The starting design is a 65-residue minibinder that meets its target, the UPF0102 protein FRE64_16080 from Cyanophyceae, with its first strand and its first helix. All structures and binding outcomes described here are computed, not measured.

Target sequence: MSLSSNDLGKLGEELTAQWLTNQGWEILASRWRCRWGELDLVAYNTLAKEVSFVEVKTRQRGNWDENGLLAITPQKQEKLYRTAELFLANSPQFSTLACRFDLALIKAQKDNTKSNHSERLSSIELNHPVTYRGYQLILASYLEGIL

Starting binder sequence: MKLDKEYPLGDKIEARIYIKTPKTLLVEVIAEKDADPEDVKDYAGIVLAIAESSGKKVEFELKIN

Folding the sequences together gives this model.
Amino acid sequence: MSLSSNDLGKLGEELTAQWLTNQGWEILASRWRCRWGELDLVAYNTLAKEVSFVEVKTRQRGNWDENGLLAITPQKQEKLYRTAELFLANSPQFSTLACRFDLALIKAQKDNTKSNHSERLSSIELNHPVTYRGYQLILASYLEGIL
Amino acid sequence: MKLDKEYPLGDKIEARIYIKTPKTLLVEVIAEKDADPEDVKDYAGIVLAIAESSGKKVEFELKIN
Repeated sequence: MSLSSNDLGKLGEELTAQWLTNQGWEILASRWRCRWGELDLVAYNTLAKEVSFVEVKTRQRGNWDENGLLAITPQKQEKLYRTAELFLANSPQFSTLACRFDLALIKAQKDNTKSNHSERLSSIELNHPVTYRGYQLILASYLEGIL
Repeated sequence: MKLDKEYPLGDKIEARIYIKTPKTLLVEVIAEKDADPEDVKDYAGIVLAIAESSGKKVEFELKIN
């Protein structure tokens, strides 16, 4: 039984969050929501003193279409800016730090093989498949400073 | 031209965004011969969308190694 697109997106976000943690980032929020929109992940790099607002795009093989390529629309961009501003206004300890927007690209494929699936994520490497909750997931790319 | 952004896009594709003039960006996508054509299309679209968000004129080149 396949997950909904929302549930699959959550797996991609979890994979991305674990990868960021492995890279030394602290995850400040997941699916942070306000009236202007939602932030998929908010991460803080303690060494660089920088906040990143990370959008996560998860795609199943065979679902590539033009609409997926336009996920960074002007309307989405404006909502991201407004939502990020509100997050910072509610988080004084981070509000004066440098900020950026990043994009994580996740490939997913339902794993129909009979195998031992992990219920925990461990070390995540770019382009290296992991099996998690019935899916094979790959962090295909991490694009820094897209806006 | 000045290199503005460089994006690794999997293990067989990369993209670069150059500032060609103050009003024009050049997006260069570089792919290995055995790269998945669907990945090339998807990733080029994403990088083009990133470049277009700047509001500048965007030019595009695809190179197959």

Along the strand and the loop after it, the binder's K5, Y7, P8 and G10 hydrogen-bond to the target between A140 and G145, while Y7 and L9 rest against target L143. On the helix, D42 lies against target W64, Y43 and I46 against target L105, and I50 against target I146. Salt bridges join D36 to target R61 and D39 to target K107.

Each mutant is made from the incumbent, the best design up to that point. Residues belong to the binder unless marked as the target's.

## Mutant 1: Y43N

Changing Y to N at position 43 sharply decreases predicted affinity. The tyrosine ring covers target L105, and with asparagine the binder cannot be placed reliably. A short polar side chain is probably a poor partner for this hydrophobic surface.

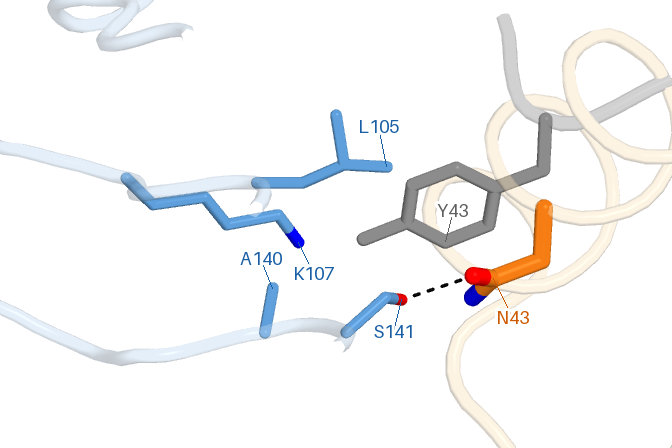
Y43N beside target L105, K107, A140 and S141, with the old side chain gray, the new one orange and target residues blue. Here and below, any dashes link polar atoms that lie close in one sampled model; a bond that most other predictions lack is treated as absent in the text.

## Mutant 2: L9V

L to V at position 9 gives a poorer predicted binder. Leucine reaches target L143, whereas the shorter valine only grazes it. The helix gains contacts around target W64, but D36 loses its salt bridge to target R61.

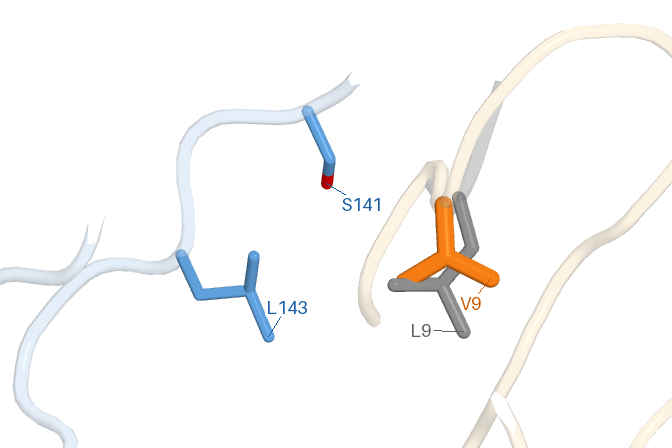
L9V with target S141 and L143.

## Mutant 3: K41G and D42E

K to G at position 41, with D to E at position 42, leaves predicted affinity about the same. Neither residue at 41 holds the target steadily. E42 stays against target W64 and adds a salt bridge to target R59, without net benefit, so the pair is not kept.

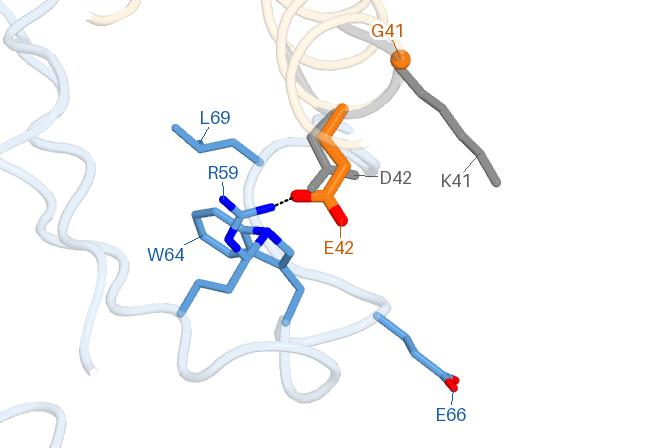
D42E and K41G near target R59, W64, E66 and L69.

## Mutant 4: K5D and D42I

Together, K to D at position 5 and D to I at position 42 are predicted to diminish binding greatly. In the incumbent, K5 hydrogen-bonds to the backbone of target G145 and D42 touches target W64. The mutant has no dependable bound arrangement, and either substitution could be responsible.

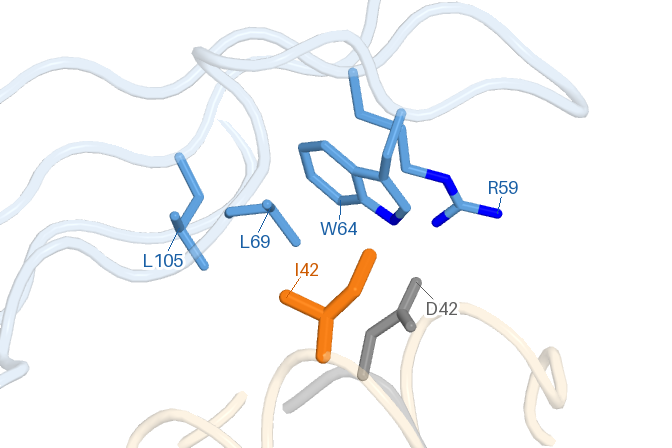
D42I among target R59, W64, L69 and L105.

## Mutant 5: K5T and E38D

With K to T at position 5 and E to D at position 38, predicted affinity decreases. T5 loses the hydrogen bond to target G145, and D38 gives up a faint contact with target W64. Both side chains are shorter, so lost reach may outweigh a new contact between I46 and target L70.

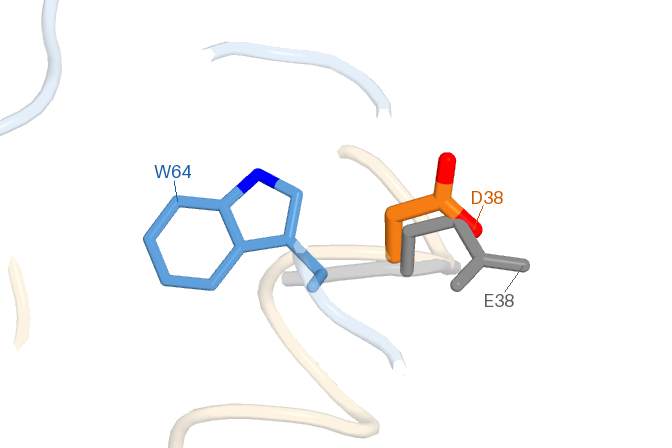
E38D beside target W64.

## Mutant 6: D42W

D to W at position 42 is predicted to boost binding, and this mutant becomes the incumbent. Where aspartate meets only target W64, tryptophan also spreads across target R59, L105 and K107. Its broad ring plausibly suits both the hydrophobic residues and the long carbon stems of the basic ones. Nearby, E38 gains a salt bridge to target R59, and I46 and A49 settle against target L70, although Y7 loses its hydrogen bond.

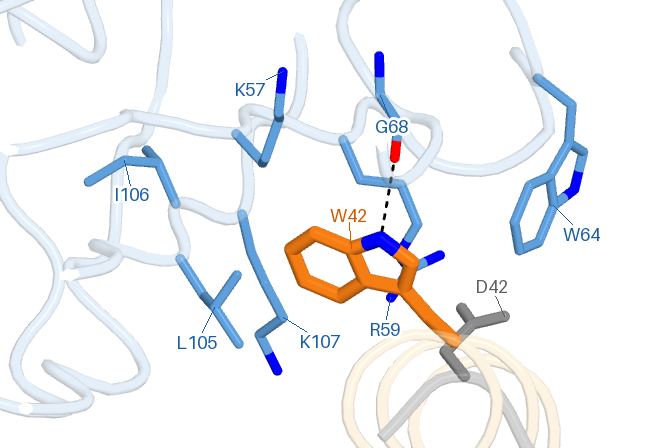
D42W with target residues including R59, W64, L105 and K107.

## Mutant 7: D11G

D to G at position 11 makes little difference to predicted affinity, and the incumbent stays. Either residue merely brushes target N127. L9 slips off target L143, at no evident cost here.

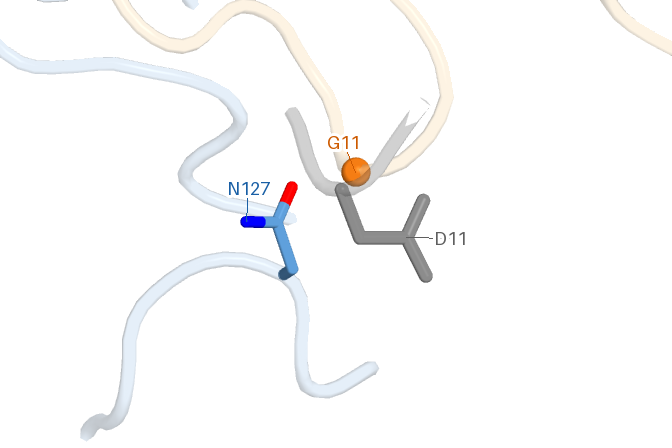
D11G next to target N127.

## Mutant 8: D36M and I50M

Combining D to M at position 36 with I to M at position 50 yields a much poorer predicted binder. Uncharged M36 cannot keep the salt bridge to target R61, while M50 touches target L143 as well as I146. The helix also loses contacts with target R59, W64 and L70. Either the missing charge or the longer side chain at 50 might unsettle it.

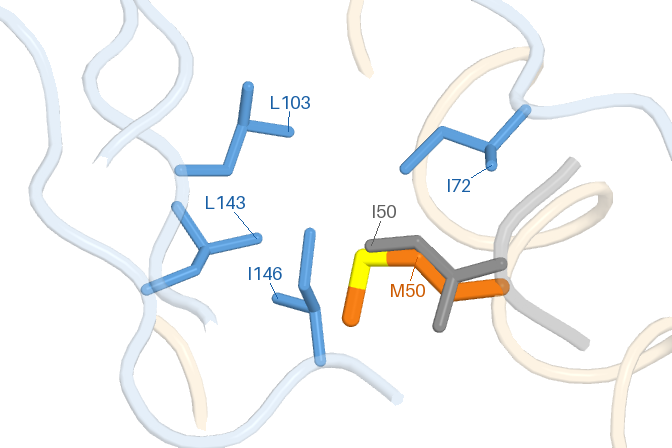
I50M among target I72, L103, L143 and I146.

## Mutant 9: W42E

After a change from W to E at position 42, predicted affinity decreases. Glutamate retains target W64 but lets go of target R59, L105 and K107. The E38 salt bridge and the A49 contact that arrived with tryptophan also vanish, suggesting that the ring helps seat its neighbours.

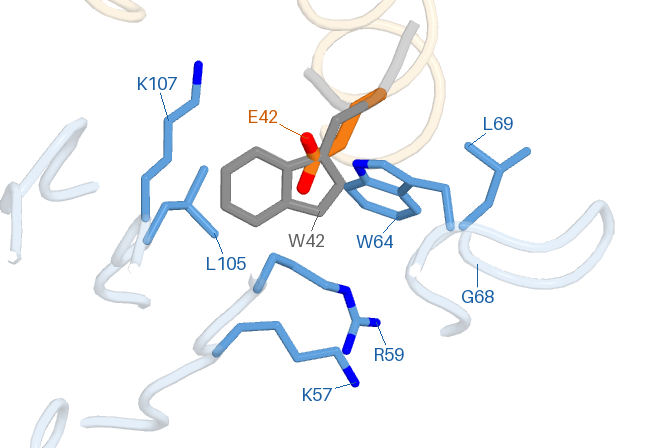
W42E with target residues including R59, W64, L105 and K107.

## Mutant 10: I50V

I to V at position 50 leaves predicted binding essentially unchanged and is not carried forward. Valine still reaches target I146, so a slightly smaller branched side chain seems sufficient. On the strand, Y7 regains its hydrogen bond as L9 loses target L143.

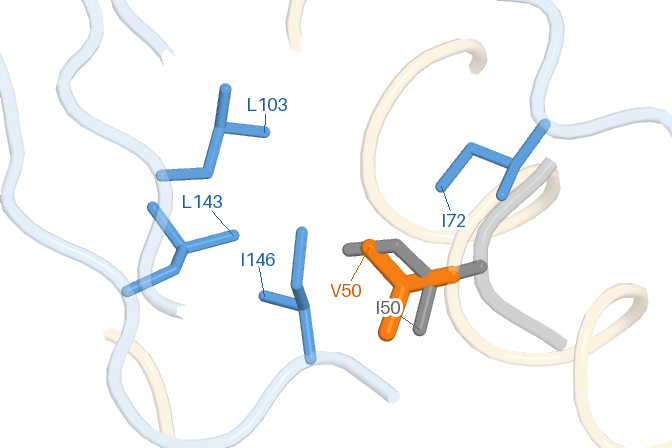
I50V near target I72, L103, L143 and I146.

## Mutant 11: L9R and I50M

L to R at position 9, paired with I to M at position 50, decreases predicted affinity steeply. The original residues lie against target L143 and I146, and the mutant yields no trustworthy complex. A charge beside that hydrophobic patch could be costly, but M50 also appears in mutant 8 and may share the blame.

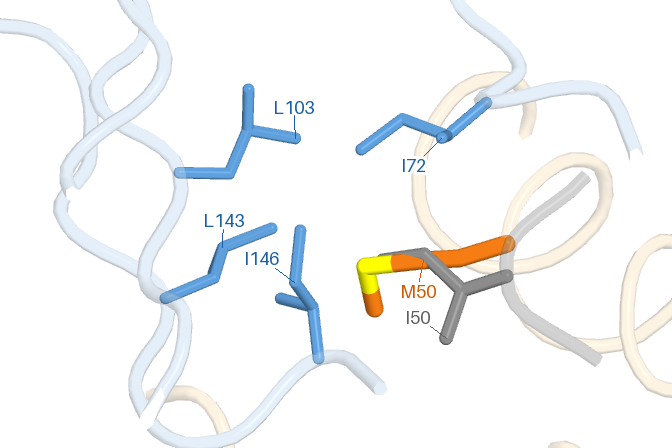
I50M beside target I72, L103, L143 and I146.

## Mutant 12: Y7W and W42D

Y to W at position 7 and W to D at position 42 give a comparable predicted binder, so the incumbent stands. D42 trades the ring's broad packing for a salt bridge to target R59. W7 keeps target L143, adds target I146 and hydrogen-bonds to the backbone of target E144. A gain at 7 may offset a loss at 42, though W7 is not tested alone.

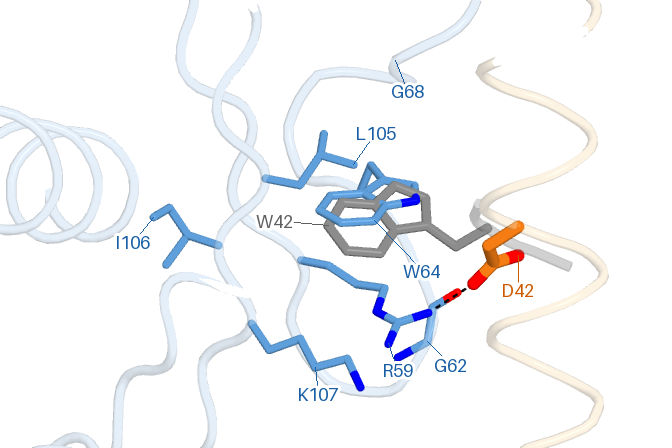
W42D with target residues including R59, W64, L105 and K107.

## Mutant 13: D39L

D to L at position 39 is predicted to diminish binding. In the incumbent, D39 forms salt bridges with target R59 and K107, whereas leucine can only lean on the lysine. E38 loses its salt bridge too, and a new one from D11 to target K107 apparently fails to compensate.

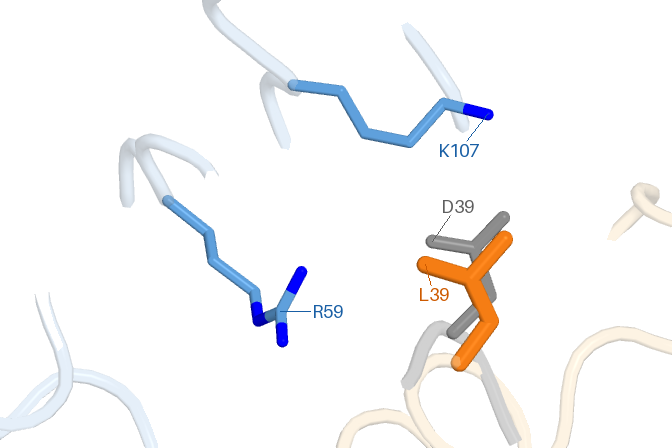
D39L with target R59 and K107.

## Mutant 14: D11T

With D to T at position 11, predicted affinity increases, giving a new incumbent. Aspartate hardly reaches target N127, while threonine sits against it. Its compact, uncharged branch may fit there more comfortably, offering a surface that glycine lacks.

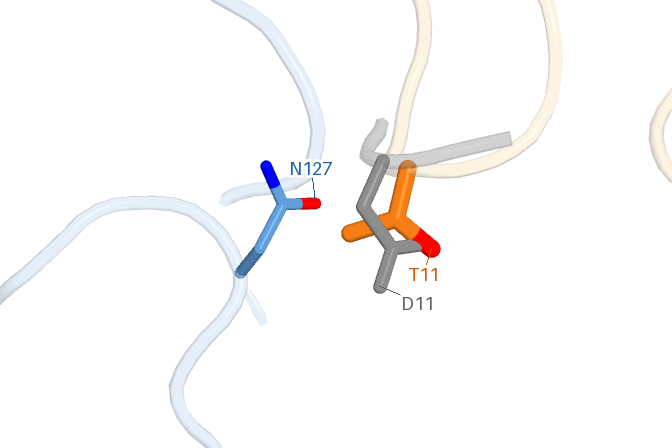
D11T beside target N127.

## Mutant 15: T11E and S53N

T to E at position 11 plus S to N at position 53 makes a far poorer predicted binder. E11 still meets target N127, but N53 only skims target I72, where serine sits snugly, and K41 parts from target W64. Asparagine may be too bulky here, though its effect cannot be separated from the new charge at 11.

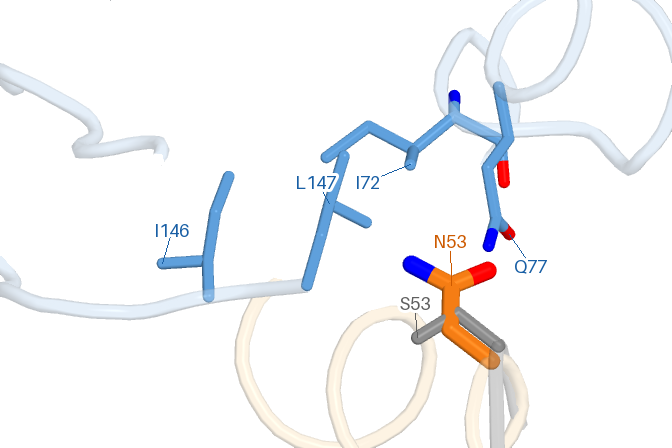
S53N among target I72, Q77, I146 and L147.

## Mutant 16: Y43F and S53A

Y to F at position 43 and S to A at position 53 together increase predicted affinity, and both enter the incumbent. F43 keeps target L105 and adds target L143, while A53 stays against target I72. L9 shifts from target L143 to target L105 and A140, and T11 loses its packing against target N127. Each substitution removes a hydroxyl, which plausibly suits these nonpolar surroundings, but neither can be credited alone.

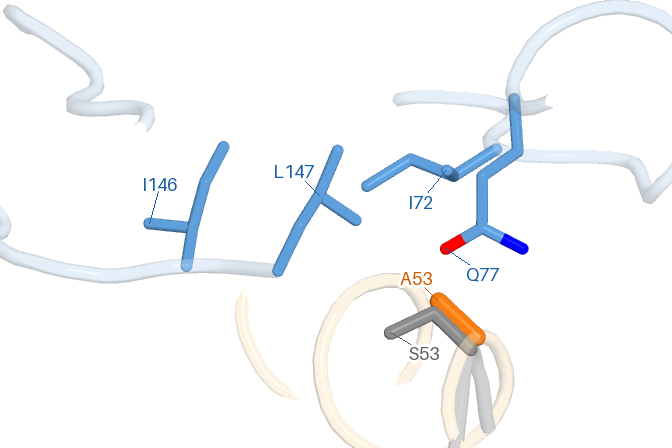
S53A near target I72, Q77, I146 and L147.

## Mutant 17: E38D and W42I

E to D at position 38, with W to I at position 42, is predicted to diminish binding severely. In the incumbent, E38 pairs with target R59, and W42 covers target R59, L105 and K107. The mutant's placement is uncertain, so reduced reach and packing surface are only likely explanations.

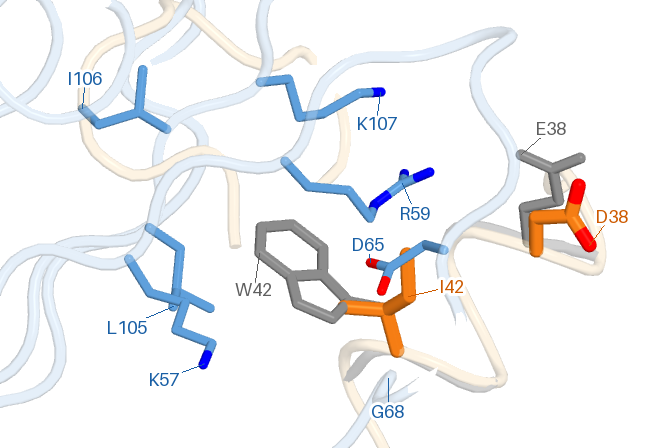
W42I and E38D laid onto the earlier design's pose, with target residues including K57, R59, L105 and K107.

## Mutant 18: Y7L

Y to L at position 7 produces a much poorer predicted binder. Tyrosine rests on target L143 and hydrogen-bonds to the backbone of target E144; with leucine, no convincing complex emerges. Hydrophobicity alone seems insufficient, since tyrosine and tryptophan both supply a ring and a hydrogen-bond donor.

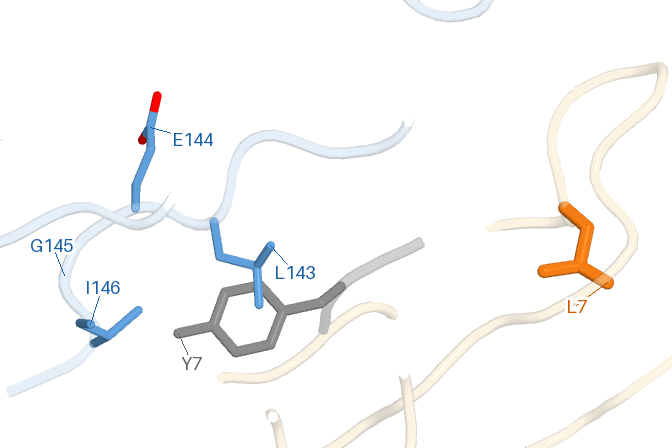
Y7L laid onto the earlier design's pose, beside target L143, E144, G145 and I146.

## Mutant 19: L9F and E52K

L to F at position 9 and E to K at position 52 are predicted to boost binding, and both are kept. F9 retains target L105 and A140 and extends to target K107. E38 gains a salt bridge to target R61, and W42 reaches target K57. Neither residue at 52 has a lasting target contact, so the contacts point toward F9, but the pair leaves the credit unresolved.

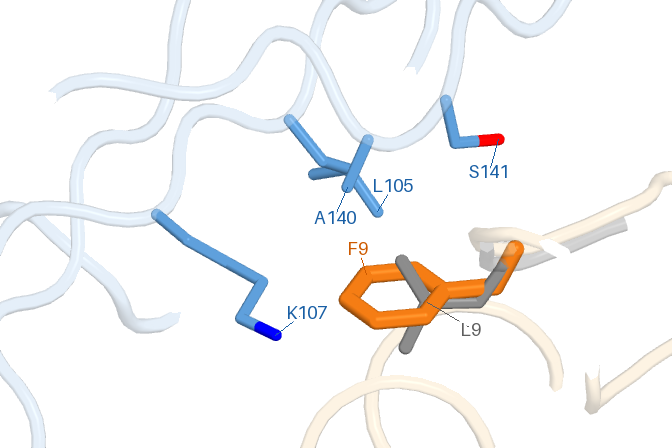
L9F with target L105, K107, A140 and S141.

## What the predictions favor

Mutant 19 is the best design overall and a far better predicted binder than the start. It carries L9F, D11T, D42W, Y43F, E52K and S53A.

Its sequence: MKLDKEYPFGTKIEARIYIKTPKTLLVEVIAEKDADPEDVKWFAGIVLAIAKASGKKVEFELKIN

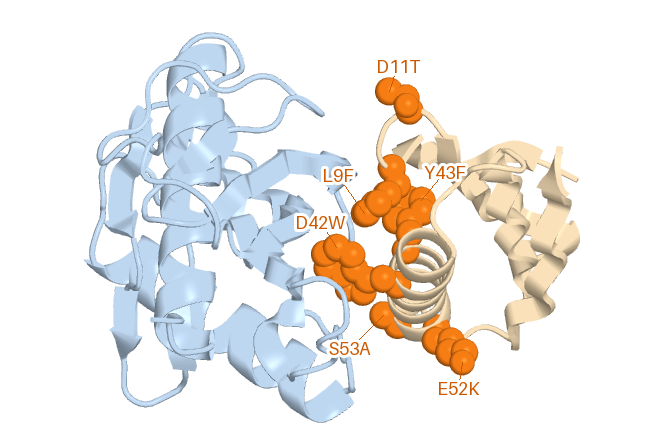
The whole final complex, with the target pale blue, the binder pale orange and side chains that differ from the start as orange spheres.

The predictions favor an aromatic centre around target L105. Tryptophan at 42 has the clearest support, while phenylalanines at 9 and 43 each arrive as half of a favorable pair. Further along the helix, I46, A49, isoleucine or valine at 50, and a small residue at 53 cover target L70, I146 and I72.

On the strand, the favored design keeps hydrogen bonds from K5, P8 and G10 and has an aromatic hydrogen-bond donor at 7, with threonine at 11 in the following loop. Acidic residues at 36, 38 and 39 complement target R61, R59 and K107.

The predictions argue against shortening 9 to valine, putting leucine at 7 or asparagine at 43, replacing W42 with glutamate, and removing the charge at 39. Losing K5 or D36, shortening E38, and introducing R9, I42, M50 or N53 also look unfavorable, though that evidence comes only from paired substitutions.